How does a small helical protein hold a surface that mixes exposed aromatic rings, charged side chains and open backbone groups? Each calls for different chemistry: nonpolar cover, an opposite charge or a well-aimed hydrogen bond. Here that surface belongs to a C2 domain-containing protein from Octopus, and its partner is a 92-residue minibinder. All structures and binding outcomes below are computed, and none has been measured.

Target sequence: MKLGFIVTKGQLEISVITAHGLSRPDKSVPQETYVKTYLMQGNKTMQKKKTSVNKEGVNPSYREKIKYSACNALGRHLKINVWEKQKTFDKKVCLGEIVVKLENLDLSRHTVGWYQLFSPGATDMSSDEAFSHW

Starting binder: MEELKKELLRAIREEAPKDISEFEKFLEEKFSKEKLGKVSKEEFKELAKDLTLVFLQVNSDKPIISKKKRKKSVRKSAKIFKKLFEKFVLNQ

The two are predicted to dock like this:
């Protein structure tokens, strides 16, 4: 997923640019997707925001910005999920997840890059387990 | 340690080691006893977690990575960092 990050004028700006190769868990082709960002403190969601629904399916071009107050972002991380909205039965399915520690970014300038999507829940706590037995 | 972490994170993004073998070579080239000789085990483990997180995030037009595959890659990275701690921090 292509994302951009910067802090400017006291705002954390997240550029949600595009995603490539989206698929449902059953490997079928998605249709209507949106990106939802969660400003996290530990396991607690402090704020959440989302893009408009995109109808381009597998390779959506969102080209939207999501903003948080920079002071609310201090010492926190982002969880960024791609959701598919299904009109039938008001269901939604998470197609992928990215976790970004804001302290690991250079927020002084607009940093654009490709971020690997993982299965939902794959990014939580697994690194702590692998390092815990030292 | 903060300066070293920022330099390493930038270098991972720029040099983009594509697999675990290249990541190990990258780390061996970047670490030195002079930079790491005063770091605690706990500080080194936190550095290792952050570098692993960023290594797994970059370089991908790939399909969605499964929980199992990610967990395996994290485990391999942790073994590399344990070796590097022994080599550059404890004594060699």
């Amino acid at each position: 997923m292509k994302l951009g990050f910067i802090v400017t004028k006291g705002q954390l700006e997240i550029s949600v640019i595009t995603a490539h190769g989206l698929s449902r868990p059953d490997k079928s082709v998605p249709q209507e997707t949106y990106v939802k960002t969660y400003l996290m403190q530990g396991n607690k969601t402090m704020q959440k925001k989302k893009t408009s629904v995109n109808k381009e399916g597998v390779n959506p071009s969102y080209r939207e910005k999501i903003k948080y107050s920079a002071c609310n972002a201090l010492g926190r991380h982002l969880k960024i999920n791609v959701w598919e909205k299904q009109k039938t039965f008001d269901k939604k399915v998470c197609l992928g997840e990215i976790v970004v520690k804001l302290e690991n970014l250079d927020l002084s300038r607009h940093t654009v890059g490709w971020y690997q999507l993982f299965s939902p829940g794959a990014t939580d706590m697994s690194s702590d387990e692998a390092f815990s037995h030292w | 340690m903060e300066e070293l972490k920022k330099e390493l994170l930038r270098a991972i993004r720029e040099e983009a080691p594509k697999d675990i073998s290249e990541f190990e070579k990258f780390l061996e080239e970047k670490f030195s006893k002079e930079k790491l000789g005063k770091v605690s085990k706990e500080e080194f483990k936190e550095l290792a977690k952050d570098l692993t997180l960023v290594f797994l995030q970059v370089n991908s037009d790939k399909p969605i990575i499964s929980k199992k595959k990610r967990k395996k890659s994290v485990r391999k990275s942790a073994k590399i960092f344990k070796k590097l701690f022994e080599k550059f921090v404890l004594n060699q």

Every swap is in the binder, and every residue numbered above 92 is the target's. Each mutant is built on and compared with the current lead, initially the starting binder.

Evaluate V54→I: is it predicted to bind better, worse or equivalently?

Prediction: Much worse. V54, in helix 3, only grazes target N104, and isoleucine finds no lasting contact. Binder L56 and Q57 reach F118, but L53 leaves K101, R70 leaves T123, and the K71 salt bridge to E129 breaks. The extra bulk may shift how the binder sits.

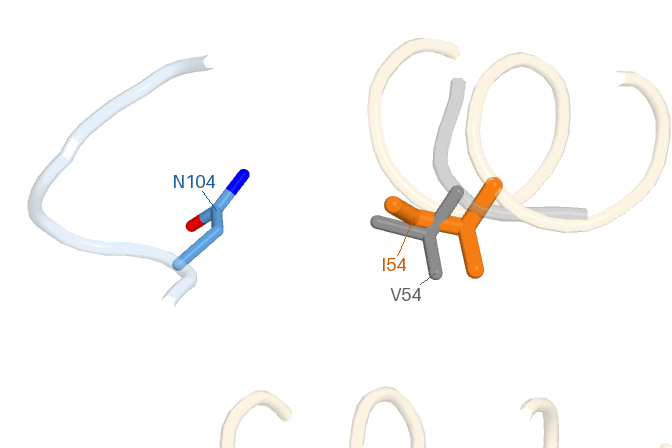
V54→I near target N104, with the old side chain gray, the new one orange and target residues blue. Only one of the repeated predictions is pictured each time, with dashes for its possible hydrogen bonds; a bond that most other predictions lack is treated as absent in the text.

Does the F81→M mutant gain or lose predicted affinity?

Prediction: Neither; affinity is about unchanged. F81, in helix 4, rests against target W134. Methionine keeps that contact and adds F131, so a flexible nonpolar chain apparently can stand in for the ring. The current lead keeps F81.

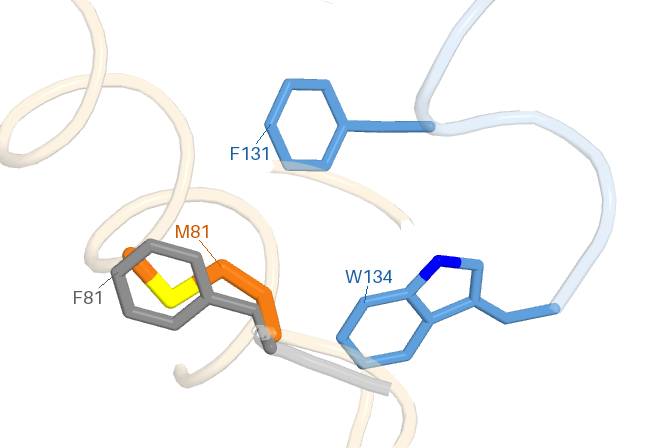
F81→M with target F131 and W134.

Is A78→G a predicted gain-of-affinity swap?

Prediction: No, it reduces affinity. The methyl of A78, in helix 4, fits against target A130 and F131, which glycine hardly reaches. Binder F81 picks up F131, while the K71 bridge to E129 disappears. Removing the methyl probably leaves a gap and may loosen the helix.

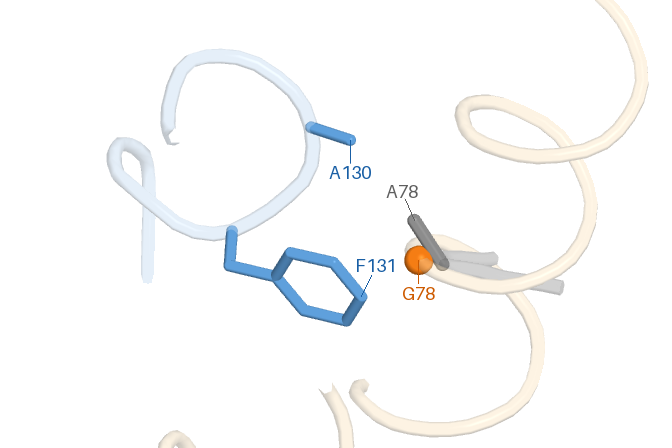
A78→G with target A130 and F131.

How is a mutant combining R13→K, D50→E and I65→L expected to bind?

Prediction: Much worse, with no reliable placement on the target. In the current lead, R13 of helix 1 hydrogen-bonds to Y115 and the N104 backbone, and D50 of helix 3 forms a salt bridge with K101. Loop residue I65 lies against Q116 and F118 and pairs its backbone with L117 and S119. The swaps are all conservative, and this mutant cannot separate their effects.

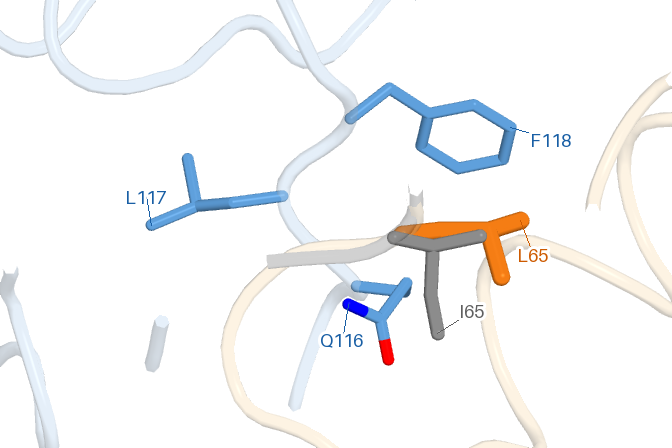
I65→L with target Q116, L117 and F118.

Tell me whether A48→I gains or loses predicted affinity.

Prediction: It loses a great deal. A48, in helix 3, sits against target F131, and with isoleucine the model cannot settle on a bound arrangement. A side chain that branches so close to the backbone may crowd the ring.

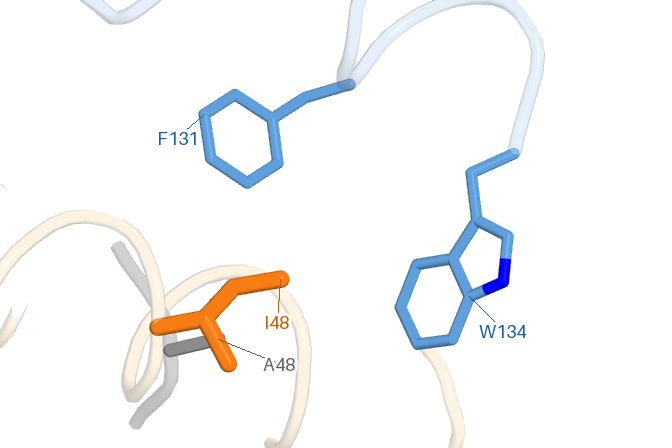
A48→I with target F131 and W134.

Is K45→E expected to improve affinity?

Prediction: No, it reduces affinity. K45, in helix 3, lies along target F131 and W134 and hydrogen-bonds to the F131 backbone. Glutamate still touches the rings but cannot donate to a backbone carbonyl, and the missing bond likely contributes to the loss.

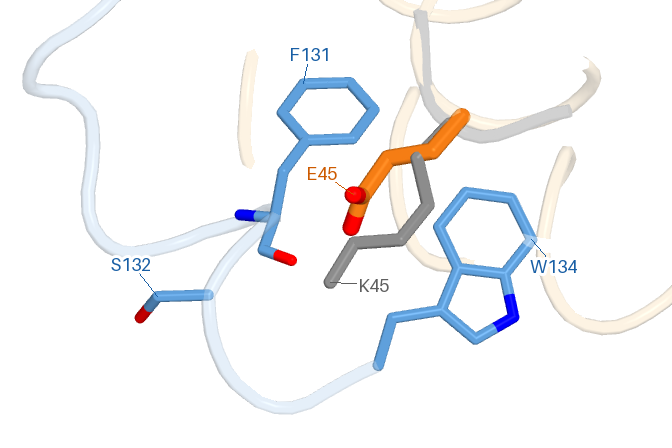
K45→E with target F131, S132 and W134.

Evaluate S60→G: better, worse or equivalent in the model?

Prediction: A better binder, and it becomes the current lead. S60, in the loop after helix 3, hydrogen-bonds to target Q116, whereas glycine just brushes it. The contacts do not explain the gain; perhaps glycine lets the loop turn with less strain.

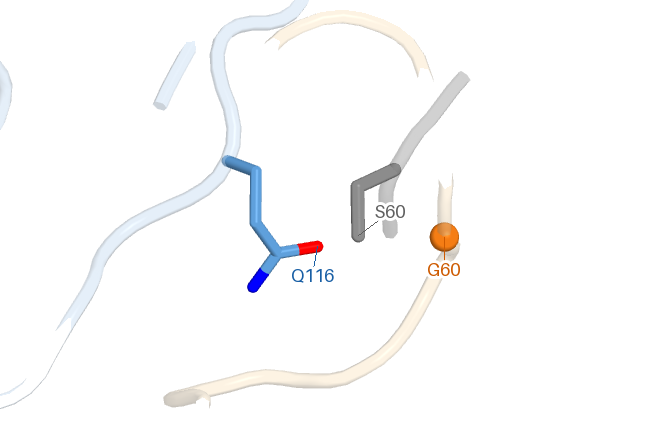
S60→G with target Q116.

Does D50→E alone gain or lose computed affinity?

Prediction: It loses heavily. Glutamate keeps the salt bridge to target K101, remains near the like-charged E103, and trades a close fit against N104 for a hydrogen bond. These similar contacts hardly account for the drop, though the longer chain may fit poorly between opposing charges. This swap may also have contributed to the earlier triple mutant's loss.

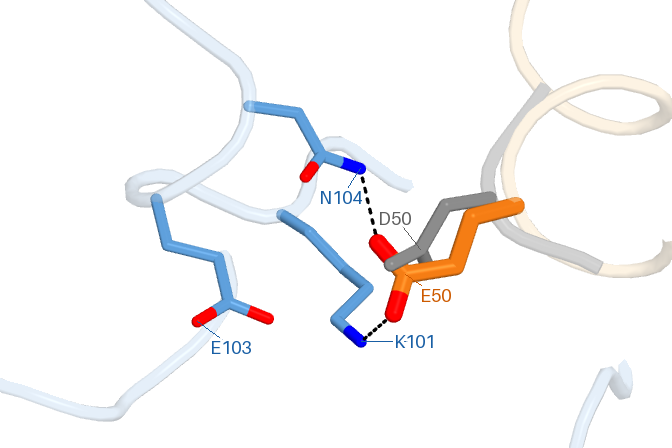
D50→E with target K101, E103 and N104.

Is K67→R a gain-of-affinity swap in the model?

Prediction: No, affinity falls. At this helix 4 position, lysine and arginine both lean on target A122. The broader guanidinium finds no new partner, and the contacts leave the decline unexplained.

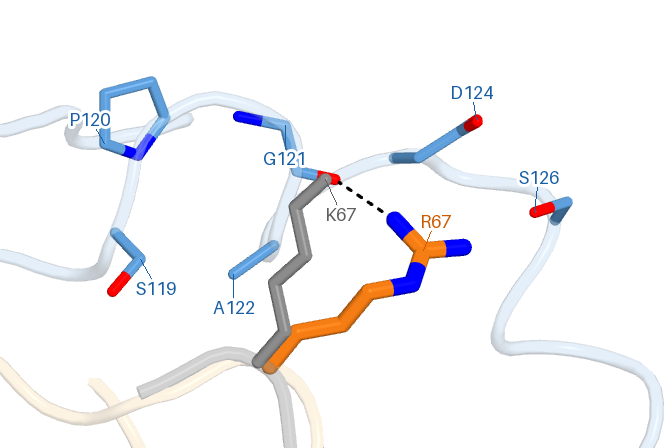
K67→R with target A122 and nearby S119, P120, G121, D124 and S126.

Evaluate Q57→N: is the predicted binding better, worse or equivalent?

Prediction: Better, so the current lead now carries S60→G and Q57→N. Like glutamine, this helix 3 asparagine hydrogen-bonds to the target V99 backbone, sits against Y115 and pairs its own backbone with Q116. Binder G60 gains a backbone hydrogen bond with W114, although K5 nears the like-charged K101. The shorter amide may draw the neighboring loop closer.

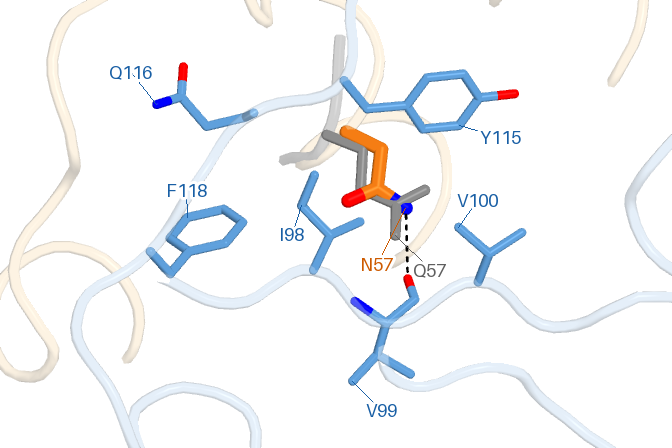
Q57→N with target V99, Y115, Q116 and their neighbors.

Tell me whether R13→H, K45→M and L56→F together gain or lose predicted affinity.

Prediction: They lose affinity. H13 gives up arginine's hydrogen bond to the target N104 backbone. M45 covers F131 and W134 but lacks lysine's bond to the F131 backbone. In helix 3, F56 meets F118 more fully than leucine does, while binder N57 loses its backbone pairing with Q116. Lost hydrogen bonds may outweigh the added nonpolar contact, but no swap can be singled out.

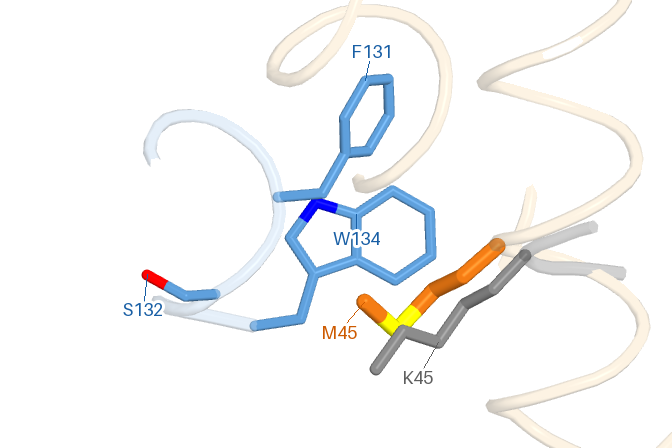
K45→M with target F131, S132 and W134.

Is R70→F expected to raise affinity?

Prediction: No, it reduces affinity sharply. R70, in helix 4, stretches across target F118, A122 and T123, and phenylalanine touches the same residues. Elsewhere, binder G60 loses its bond with W114. The local contacts say little about why; a rigid, neutral ring may suit this spot less than a flexible, charged chain.

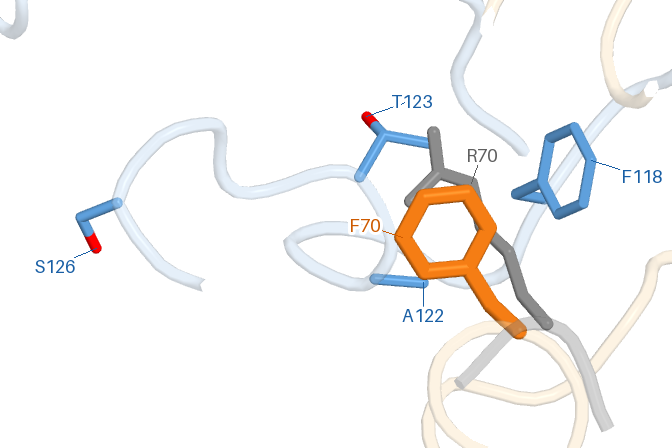
R70→F with target F118, A122, T123 and S126.

Evaluate R13→M, A48→W and R75→M together: better, worse or equivalent in the model?

Prediction: A worse binder. M13 loses the bond to the target N104 backbone, and M75 gives up a faint helix 4 contact with A130. W48 reaches both F131 and W134, but binder K41 loses its bond to the W134 backbone, and K5 its bond to N104. Blame cannot be divided. Still, this mutant docks with tryptophan at 48, so size alone seems not to explain the isoleucine result.

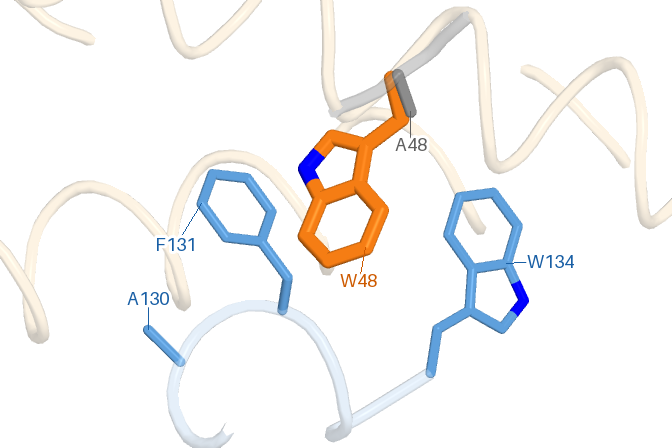
A48→W with target A130, F131 and W134.

Does the mutant with K49→Y, R70→Y and K71→N gain or lose predicted affinity?

Prediction: It loses a great deal. In helix 3, Y49 trades a salt bridge with target D128 for a hydrogen bond to the M125 backbone and wider contact from S126 to F131. Y70 adds M125, while position 71 stays marginal. Binder N57 loses its bond to V99, and G60 its bond to W114. The result fits a cost for rings at 70, though shedding three positive charges near target acids could also matter.

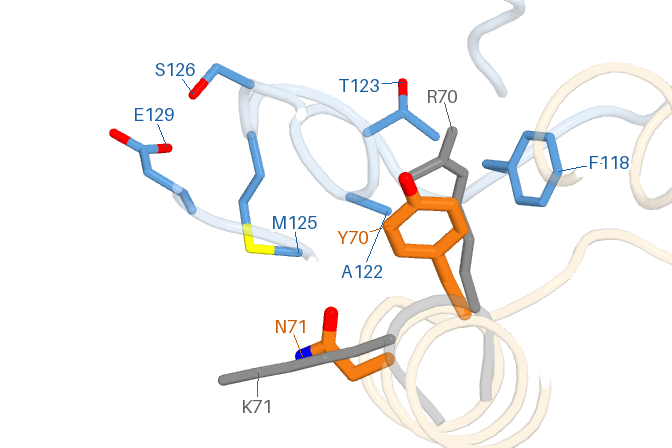
R70→Y and K71→N with target F118, A122, T123, M125, S126 and E129.

Do K45→S, L56→Y and K67→L add up to a predicted gain in affinity?

Prediction: No, affinity drops steeply, and no trustworthy complex emerges. In the current lead, K45 bonds to the target F131 backbone, L56 skims Q116 and F118, and K67 rests on G121 and A122. Serine is probably too short to replace K45, but any of the swaps could be responsible.

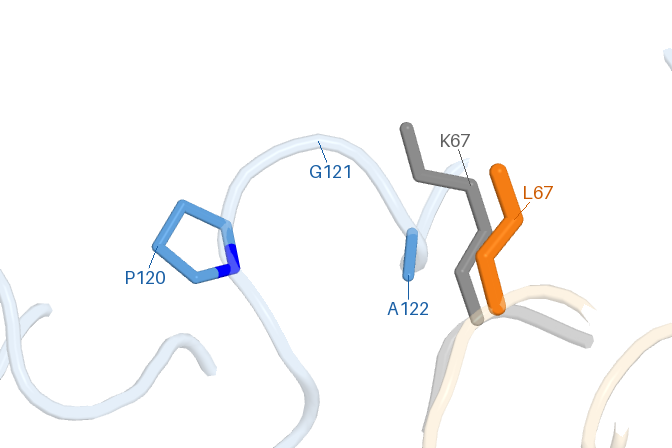
K67→L with target P120, G121 and A122.

Evaluate A48→G, N59→Q and I65→M together: is the expected binding better, worse or equivalent?

Prediction: Better, and all three enter the current lead. G48 draws back from target F131, while loop residue Q59 settles against Q116. M65 preserves isoleucine's contacts with Q116 and F118 and its backbone pairing with L117 and S119. The backbone of binder G60 now bonds to Q116 instead of W114, as P63 releases Q116. The loop may seat better, but no single swap can take the credit.

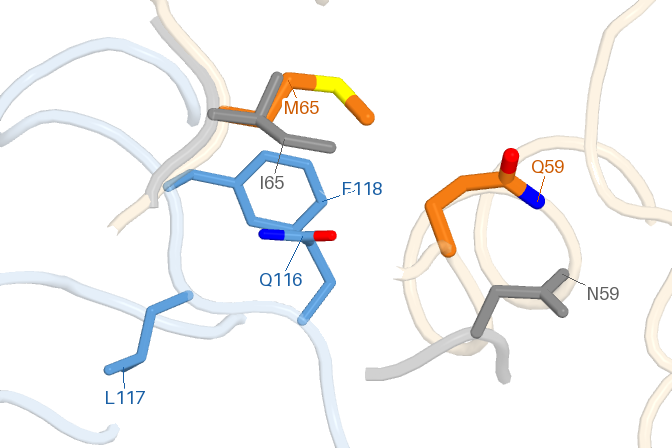
I65→M and N59→Q with target Q116, L117 and F118.

Tell me whether R10→H gains or loses predicted affinity.

Prediction: Neither; it is about the same. Neither side chain makes a persistent target contact from this helix 1 position, which probably explains the indifference. R10 stays.

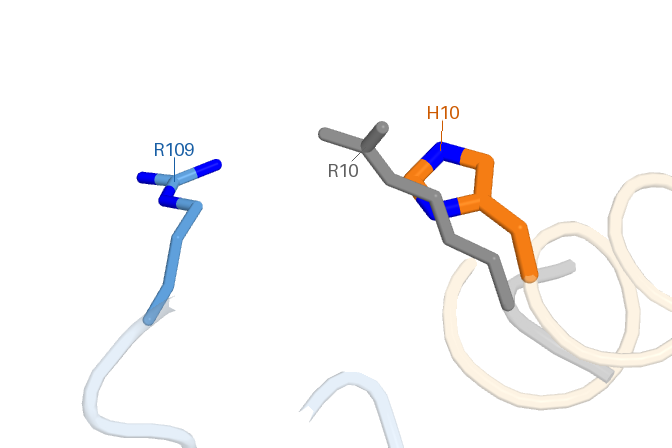
R10→H with target R109.

The best design overall carries A48→G, Q57→N, N59→Q, S60→G and I65→M. It is predicted to bind far better than the starting binder, with a confidently modelled interface.

Final binder: MEELKKELLRAIREEAPKDISEFEKFLEEKFSKEKLGKVSKEEFKELGKDLTLVFLNVQGDKPIMSKKKRKKSVRKSAKIFKKLFEKFVLNQ

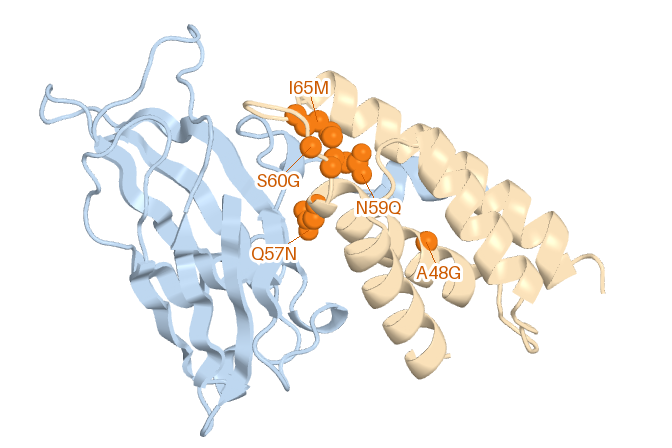
The final complex, with the target pale blue, the binder pale orange and side chains that differ from the start as orange spheres.

What does this target want from a binder?

Around target F131 and W134, the predictions favor nonpolar cover from binder F44, A78, F85 and either phenylalanine or methionine at 81, with K41 and K45 donating hydrogen bonds to the backbone. They favor alanine at 48, or glycine alongside the loop swaps.

Along target V99 and Y115 to S119, they favor a short amide at binder 57, glycine at 60, and a nonpolar residue at 65 whose backbone pairs with the target's. The preferred charged residues are D50 against K101, K67 beside A122 and R70 across F118, A122 and T123. R13 and K49 are retained as partners for N104 and D128, though neither is tested alone.

The predictions argue against isoleucine at 48 or 54, glutamate at 45 or 50, arginine at 67, rings at 70 and glycine at 78. Even an added methylene can be costly here, and touching more of the target does not by itself improve predicted binding.